User: The target is a flavin reductase family protein from Sporomusa.

Target sequence: MNKVKVPNRPFGPFPTILAGADVMGKPNYVTVGACGVVSLQPVLYISLKSTHYTTIGVKENGFFSVNIPSADMVQKTDYCGVVSGKTTDKSKLFTAFYDELGKAPMISECPMNMLCKVIQRHAYI

Starting nanobody, numbered sequentially: QVQLQESGGGLVQAGGSLRLSCAASGIDGEVYFAAWYRQTPGKQRERIAIIFKDGETFYVDSVKGRFTISRDDAKNTMYLQMNSLIPEDTAVYYCNLGLRGRGGAEDFWGRGTQVTVSS

The predicted pose of the binder on its target:
């Protein structure tokens, strides 16, 4: 599947998504159910547990990807939600690609990808 | 409740073969992945093979071409055929199943079976 750039507006469906970040020099992914639009400037959010392996990469790099899976990817999407990158190498489950910034891995197999710069982090109890 | 029972481990000479089995009981839901891990003392468990419901498989390089994972959904059993064994394959082998049910997706582990490859 070939990729095309779209207008810089985060307007689209937000199902369960795969968040991506490099951790310890390898692509890593986690399944996230909490993703949404904060503003159309554009700003969006994801919610990661502070203990997630992916959170290490997001904090270190200041970037993350949001990858929207297609229905035929449901098996691997669920898998990334139940196993931790700390104990299991997830880097080869998908074909990673990077834009010229090189800041977070995106998933070629996903129909839609967003590279996001961290502008704010909030800790909730 | 879900229980996993590994079998087929034991002592084998280098160059030999073993077939590990993992029988699952108490399944309430769909098994969407099955995987084998191994662990040597002092190291973290390593996933060496995985098979998804659609038949797609992934292997770590150290076992690729020598090990084959398969599953029999009718028997709720998965297998690891291990050929051309070398002493470095000595480890405790664990099966890992992913289940999708009404409460969402979760995974389960077996208790492990020892494989020892003598030179």
């Amino acid at each position: 599947m070939n990729k095309v750039k779209v207008p810089n507006r985060p307007f689209g469906p937000f199902p369960t998504i795969l968040a991506g970040a490099d951790v310890m020099g390898k692509p890593n992914y986690v399944t996230v159910g909490a993703c949404g639009v904060v503003s159309l400037q554009p700003v969006l959010y994801i919610s990661l547990k502070s203990t997630h392996y992916t959170t290490i990469g997001v904090k270190e790099n200041g970037f993350f990807s949001v990858n929207i899976p297609s229905a035929d990817m449901v098996q691997k999407t669920d898998y990334c939600g139940v196993v931790s990158g700390k104990t299991t190498d997830k880097s080869k489950l998908f074909t990673a690609f990077y834009d010229e910034l090189g800041k977070a891995p995106m998933i070629s197999e996903c129909p839609m990808n967003m590279l996001c710069k961290v502008i704010q982090r909030h800790a909730y109890i | 409740q879900v229980q996993l029972q590994e079998s087929g481990g034991g002592l084998v000479q280098a160059g030999g073969s073993l077939r590990l089995s993992c029988a699952a009981s108490g399944i309430d839901g769909e098994v969407y992945f099955a995987a084998w891990y191994r662990q040597t003392p002092g190291k973290q468990r390593e996933r060496i093979a995985i098979i998804f419901k659609d038949g797609e498989t992934f292997y770590v390089d150290s076992v690729k071409g020598r090990f084959t994972i398969s599953r029999d959904d009718a028997k709720n059993t998965m297998y690891l055929q291990m050929n051309s064994l070398i002493p470095e394959d000595t480890a405790v082998y664990y099966c890992n199943l992913g289940l999708r049910g009404r409460g969402g997706a979760e995974d389960f582990w077996g208790r492990g079976t020892q494989v020892t490859v003598s030179s």

Expert: All structures and affinity changes here are predictions, with no measurements behind them.

User: The first round changes the binder's Phe58 to Thr. What happens?

Expert: Phe58, in CDR2, rests against the target's Lys76, Lys92 and Leu93. Predicted affinity decreases sharply, so the starting design remains the reference. No reliable binding pose emerges; threonine is probably too short and polar to cover this patch.

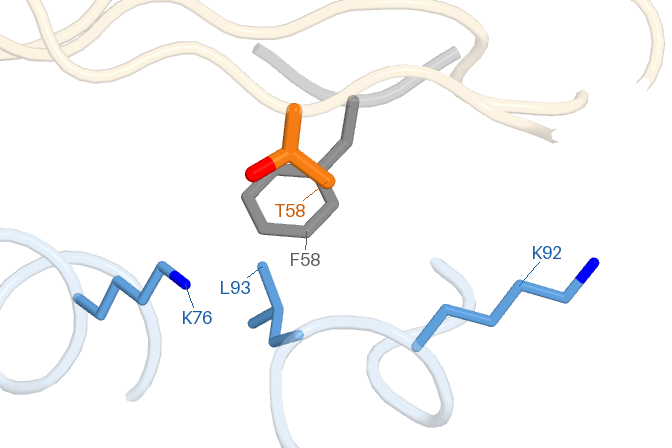
Phe58 to Thr, with the old side chain gray, the new one orange, and target Lys76, Lys92 and Leu93 blue. Here and below, any dashes link polar atoms that lie close in one sampled model; some don't hold up in repeat predictions, and the text doesn't count them.

User: What about Lys53 to His, also in CDR2?

Expert: Lys53 only grazes the target's Gln75. The replacement is expected to reduce affinity greatly and is dropped. The nanobody's placement becomes uncertain, which so slight a contact does not explain.

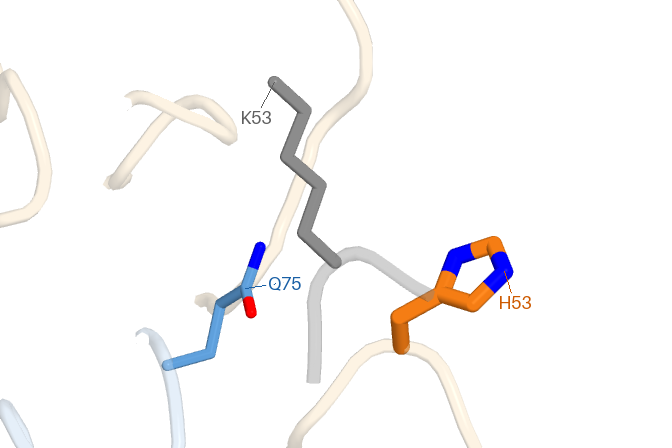
Lys53 to His beside target Gln75.

User: And Phe33 to Met?

Expert: This CDR1 ring lies against the target's Tyr79 and Val82. Predicted affinity decreases steeply, and the reference stands. There is no dependable pose, suggesting that a flexible hydrophobic chain cannot stand in for a flat ring.

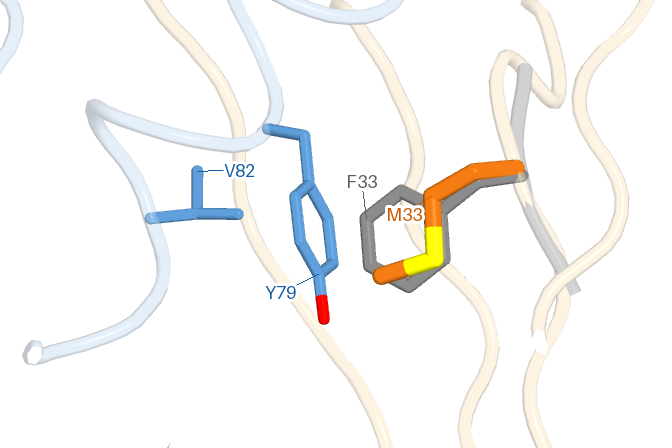
Phe33 to Met, overlaid on the reference pose, with target Tyr79 and Val82.

User: How does Tyr32 to Leu fare?

Expert: Tyr32, in CDR1, contacts the target's Gln75, Asp78 and Tyr79. Leucine is expected to reduce affinity and is not kept. Its contacts cannot be assigned with confidence, but it may lack the broad face needed to span these helical residues.

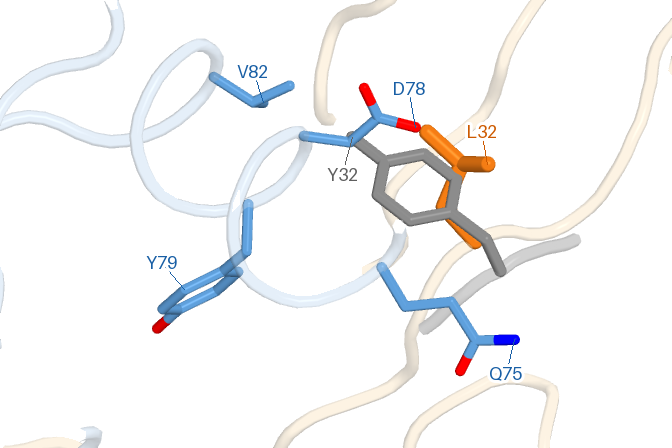
Tyr32 to Leu near target Gln75, Asp78, Tyr79 and Val82.

User: What does Phe33 to Asn do?

Expert: It removes the ring that meets target Tyr79 and Val82. A large decrease in predicted affinity follows, so Phe33 stays. The binding mode is unresolved; a small polar amide probably suits these nonpolar surfaces poorly.

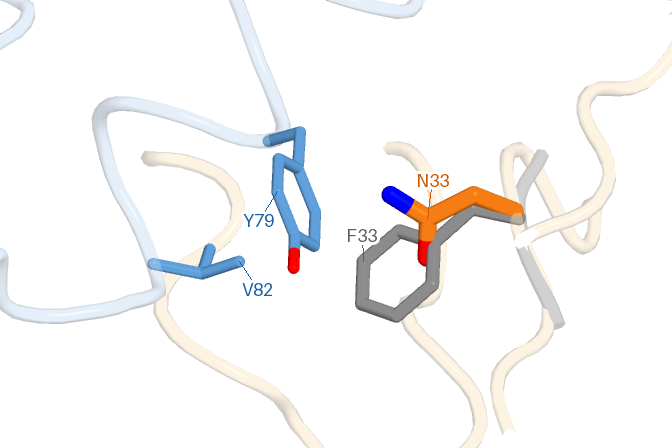
Phe33 to Asn, superimposed on the reference pose, with target Tyr79 and Val82.

User: In CDR3, what comes of Arg100 to Asn?

Expert: Arg100 forms a hydrogen bond with the target's Gln75 and a salt bridge with its Asp78. Predicted affinity decreases greatly, and arginine is retained. No convincing complex is modelled, plausibly because asparagine has neither the charge to pair with Asp78 nor arginine's reach.

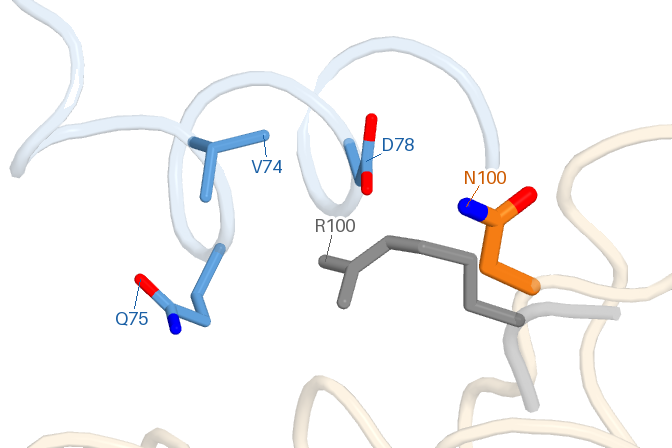
Arg100 to Asn beside target Val74, Gln75 and Asp78.

User: How about Phe58 to Asn?

Expert: The reference ring touches target Lys76, Lys92 and Leu93. This replacement is expected to reduce affinity severely and is set aside. As with threonine, the pose is uncertain, hinting that the position needs nonpolar surface.

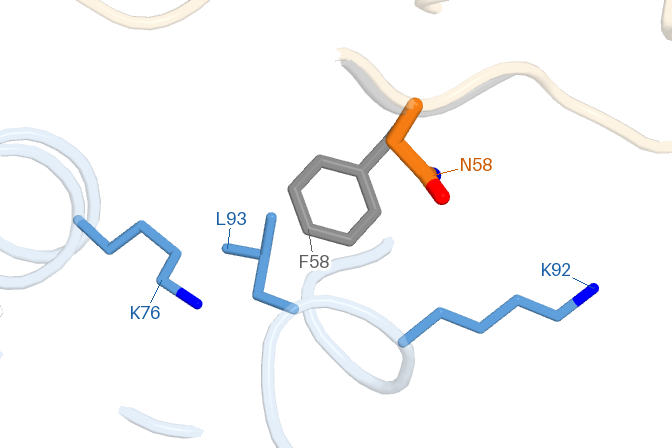
Phe58 to Asn, overlaid on the reference pose, with target Lys76, Lys92 and Leu93.

User: And Tyr32 to Arg?

Expert: The tyrosine lies across target Gln75, Asp78 and Tyr79. Predicted affinity decreases sharply, leaving the reference unchanged. No trustworthy pose supports a salt bridge to Asp78, and the added charge apparently cannot make up for the lost ring.

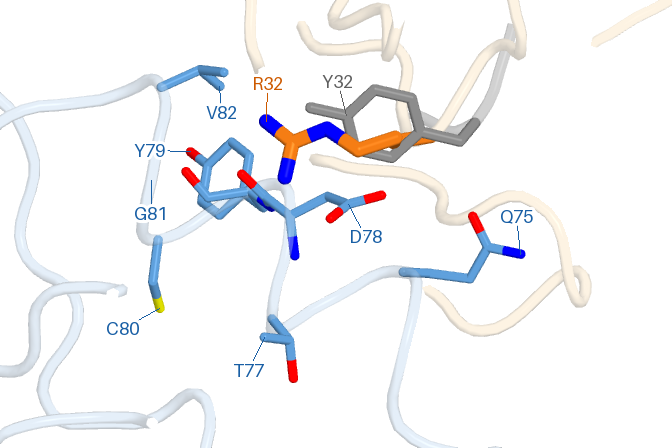
Tyr32 to Arg, placed on the reference pose, with target residues including Gln75, Asp78, Tyr79 and Val82.

User: What happens with Phe52 to Trp?

Expert: Phe52, in CDR2, nestles among the target's Gln75, Lys76, Tyr79 and Leu93. Tryptophan is expected to reduce affinity greatly and is not adopted. The nanobody has no clear placement; the larger double ring may not fit among these neighbours.

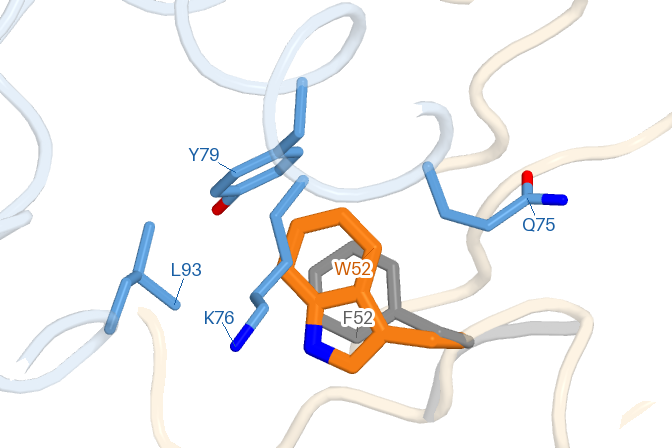
Phe52 to Trp, overlaid on the reference pose, with target Gln75, Lys76, Tyr79 and Leu93.

User: What is the prediction for Phe33 to Thr?

Expert: The contacts at stake are with target Tyr79 and Val82. Predicted affinity decreases steeply, so the reference holds. No reliable contacts can be read, though threonine is probably too small to fill the ring's space.

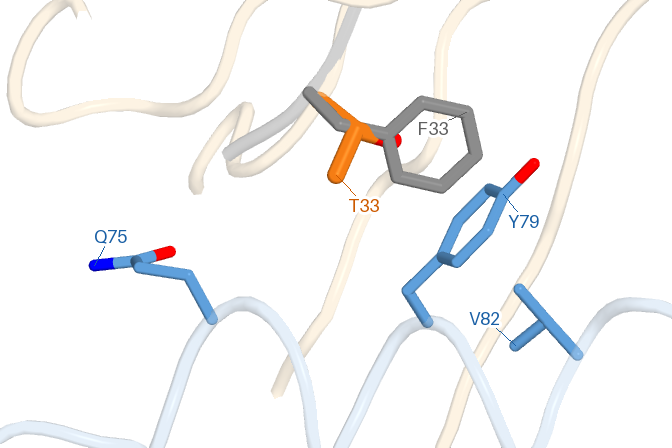
Phe33 to Thr, superimposed on the reference pose, with target Gln75, Tyr79 and Val82.

User: And Phe33 to Ile?

Expert: This puts a branched hydrocarbon where the ring meets target Tyr79 and Val82. It is expected to reduce affinity greatly, and Phe33 stays. The pose is again unsettled. Taken with methionine, asparagine and threonine, this suggests that aromatic shape matters beyond hydrophobicity alone.

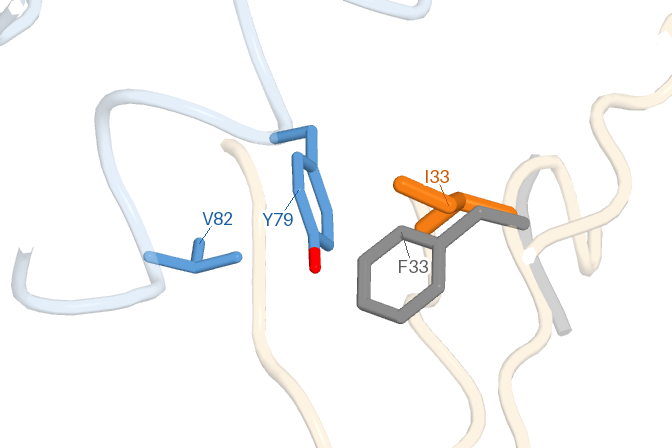
Phe33 to Ile, placed on the reference pose, with target Tyr79 and Val82.

User: This round changes Phe52 to Met. How does it do?

Expert: Phe52 touches target Gln75, Lys76, Tyr79 and Leu93. There is a large decrease in predicted affinity, and the replacement is discarded. No firm pose is found; methionine may be too flexible to brace the target's helix and loop together.

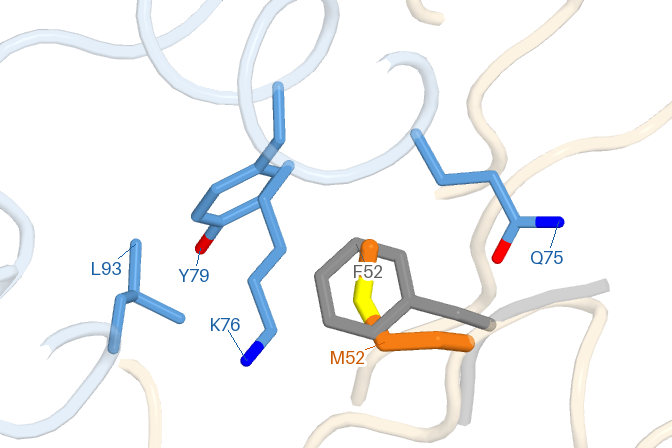
Phe52 to Met among target Gln75, Lys76, Tyr79 and Leu93.

User: What about Phe52 to Thr?

Expert: The same ring, between target Gln75, Lys76, Tyr79 and Leu93, gives way to a short polar side chain. Predicted affinity decreases sharply, so Phe52 remains. The complex is poorly defined. With larger, more flexible and smaller residues all losing, the site seems to fit phenylalanine closely.

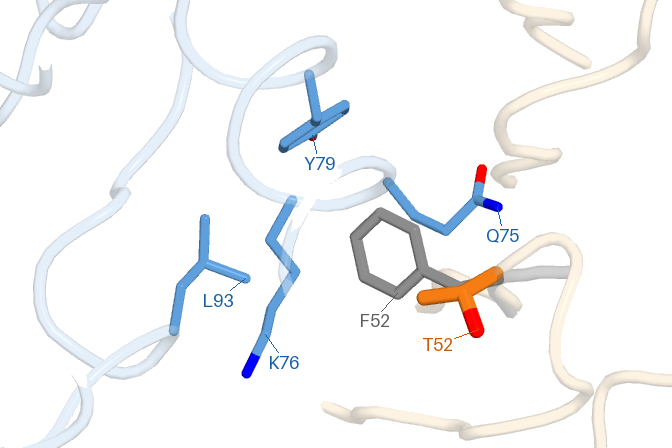
Phe52 to Thr, overlaid on the reference pose, with target Gln75, Lys76, Tyr79 and Leu93.

User: And Phe58 to Leu?

Expert: Phe58 leans on target Lys76, Lys92 and Leu93. Leucine is expected to enhance affinity, and this variant becomes the reference. Leu58 keeps only the contact with Leu93. Given the losses with threonine and asparagine, a hydrophobic partner for Leu93 appears to matter more than a ring, although the contacts do not explain why leucine surpasses phenylalanine.

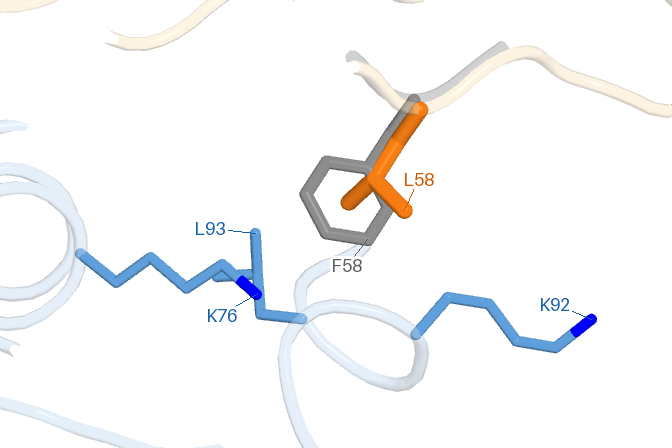
Phe58 to Leu beside target Lys76, Lys92 and Leu93.

User: With Leu58 in place, what does Asp107 to Gly do?

Expert: Asp107, in CDR3, sits against the target's Val82. Predicted affinity decreases greatly, and aspartate is kept. The variant has no dependable pose; glycine removes the side chain and may also loosen the loop.

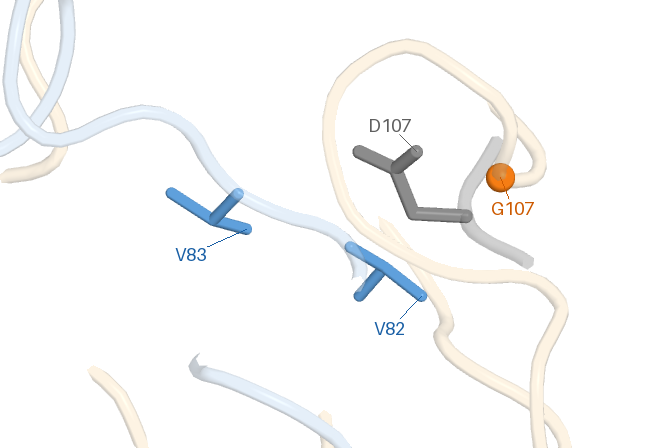
Asp107 to Gly near target Val82 and Val83.

User: How about Glu106 to Tyr, next door?

Expert: Glu106 just brushes target Val82. Tyrosine is expected to reduce affinity, so the reference stays. Tyr106 makes only the same marginal contact, while the binder's Tyr32 loses its packing against target Tyr79. The added bulk may shift the interface without gaining anything in return.

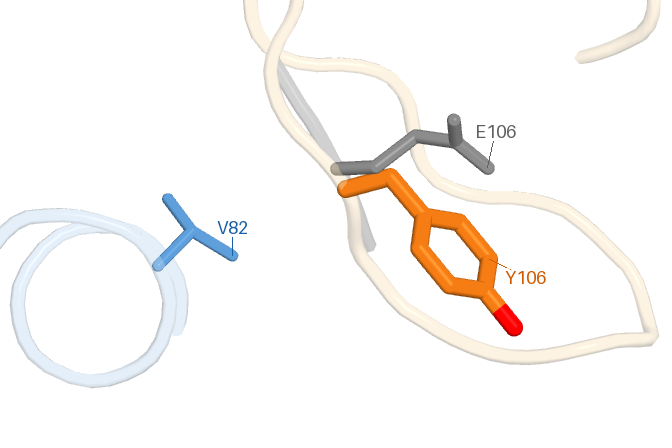
Glu106 to Tyr beside target Val82.

User: And Tyr32 to Phe?

Expert: Tyr32 rests on target Gln75, Asp78 and Tyr79, and the replacement removes only its hydroxyl. Predicted affinity increases greatly, making this the new reference. Phe32 touches the same residues, so the contacts alone do not explain the gain. Perhaps it preserves the flat face that leucine and arginine lack while avoiding the cost of partly burying a hydroxyl.

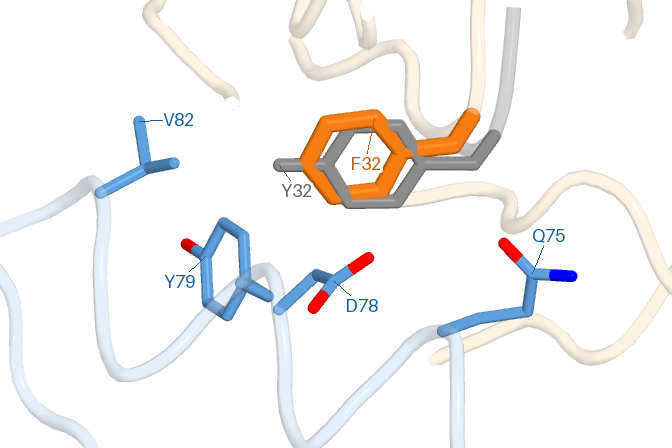
Tyr32 to Phe near target Gln75, Asp78, Tyr79 and Val82.

User: Which design is best overall, and what does this target want?

Expert: The design carrying Phe58 to Leu and Tyr32 to Phe has a confidently modelled interface and far higher predicted affinity than the start.

Final sequence: QVQLQESGGGLVQAGGSLRLSCAASGIDGEVFFAAWYRQTPGKQRERIAIIFKDGETLYVDSVKGRFTISRDDAKNTMYLQMNSLIPEDTAVYYCNLGLRGRGGAEDFWGRGTQVTVSS

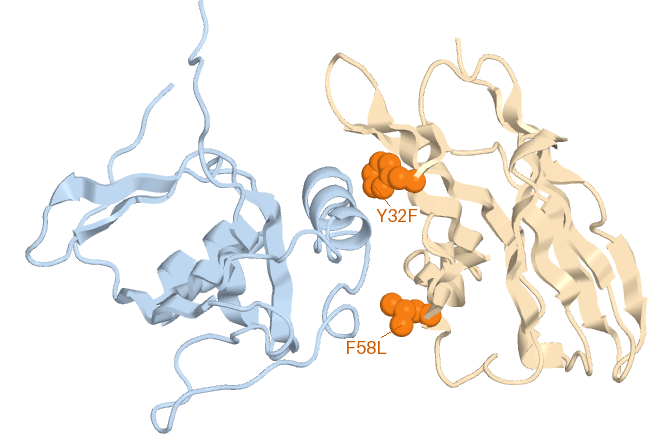
The whole final complex, with the target pale blue, the binder pale orange, and the binder's Phe32 and Leu58 as orange spheres.

The predictions favor phenylalanines at binder positions 32, 33 and 52, gathered around the target's Tyr79, with leucine at 58 against the target's Leu93. They also favor a long, positive Arg100 for target Gln75 and Asp78, Asp107 against target Val82, and Lys53, which rests on target Gln75 in the final model.

Other modelled contacts are untested by replacement. The binder's Ile50 touches target Tyr79, and its Glu56 and Asp61 form salt bridges with target Lys76 and Lys92, respectively. From the framework, Tyr37 hydrogen-bonds to target Thr88, and Arg47 to target Tyr79 and the backbone of Asp89.

The predictions argue against nonaromatic residues at binder positions 32, 33 and 52, a larger ring at 52, small polar residues at 58 or 100, histidine at 53, tyrosine at 106 and glycine at 107. They favor modest, nonpolar refinements that leave the aromatic cluster and its surrounding charge pairs intact.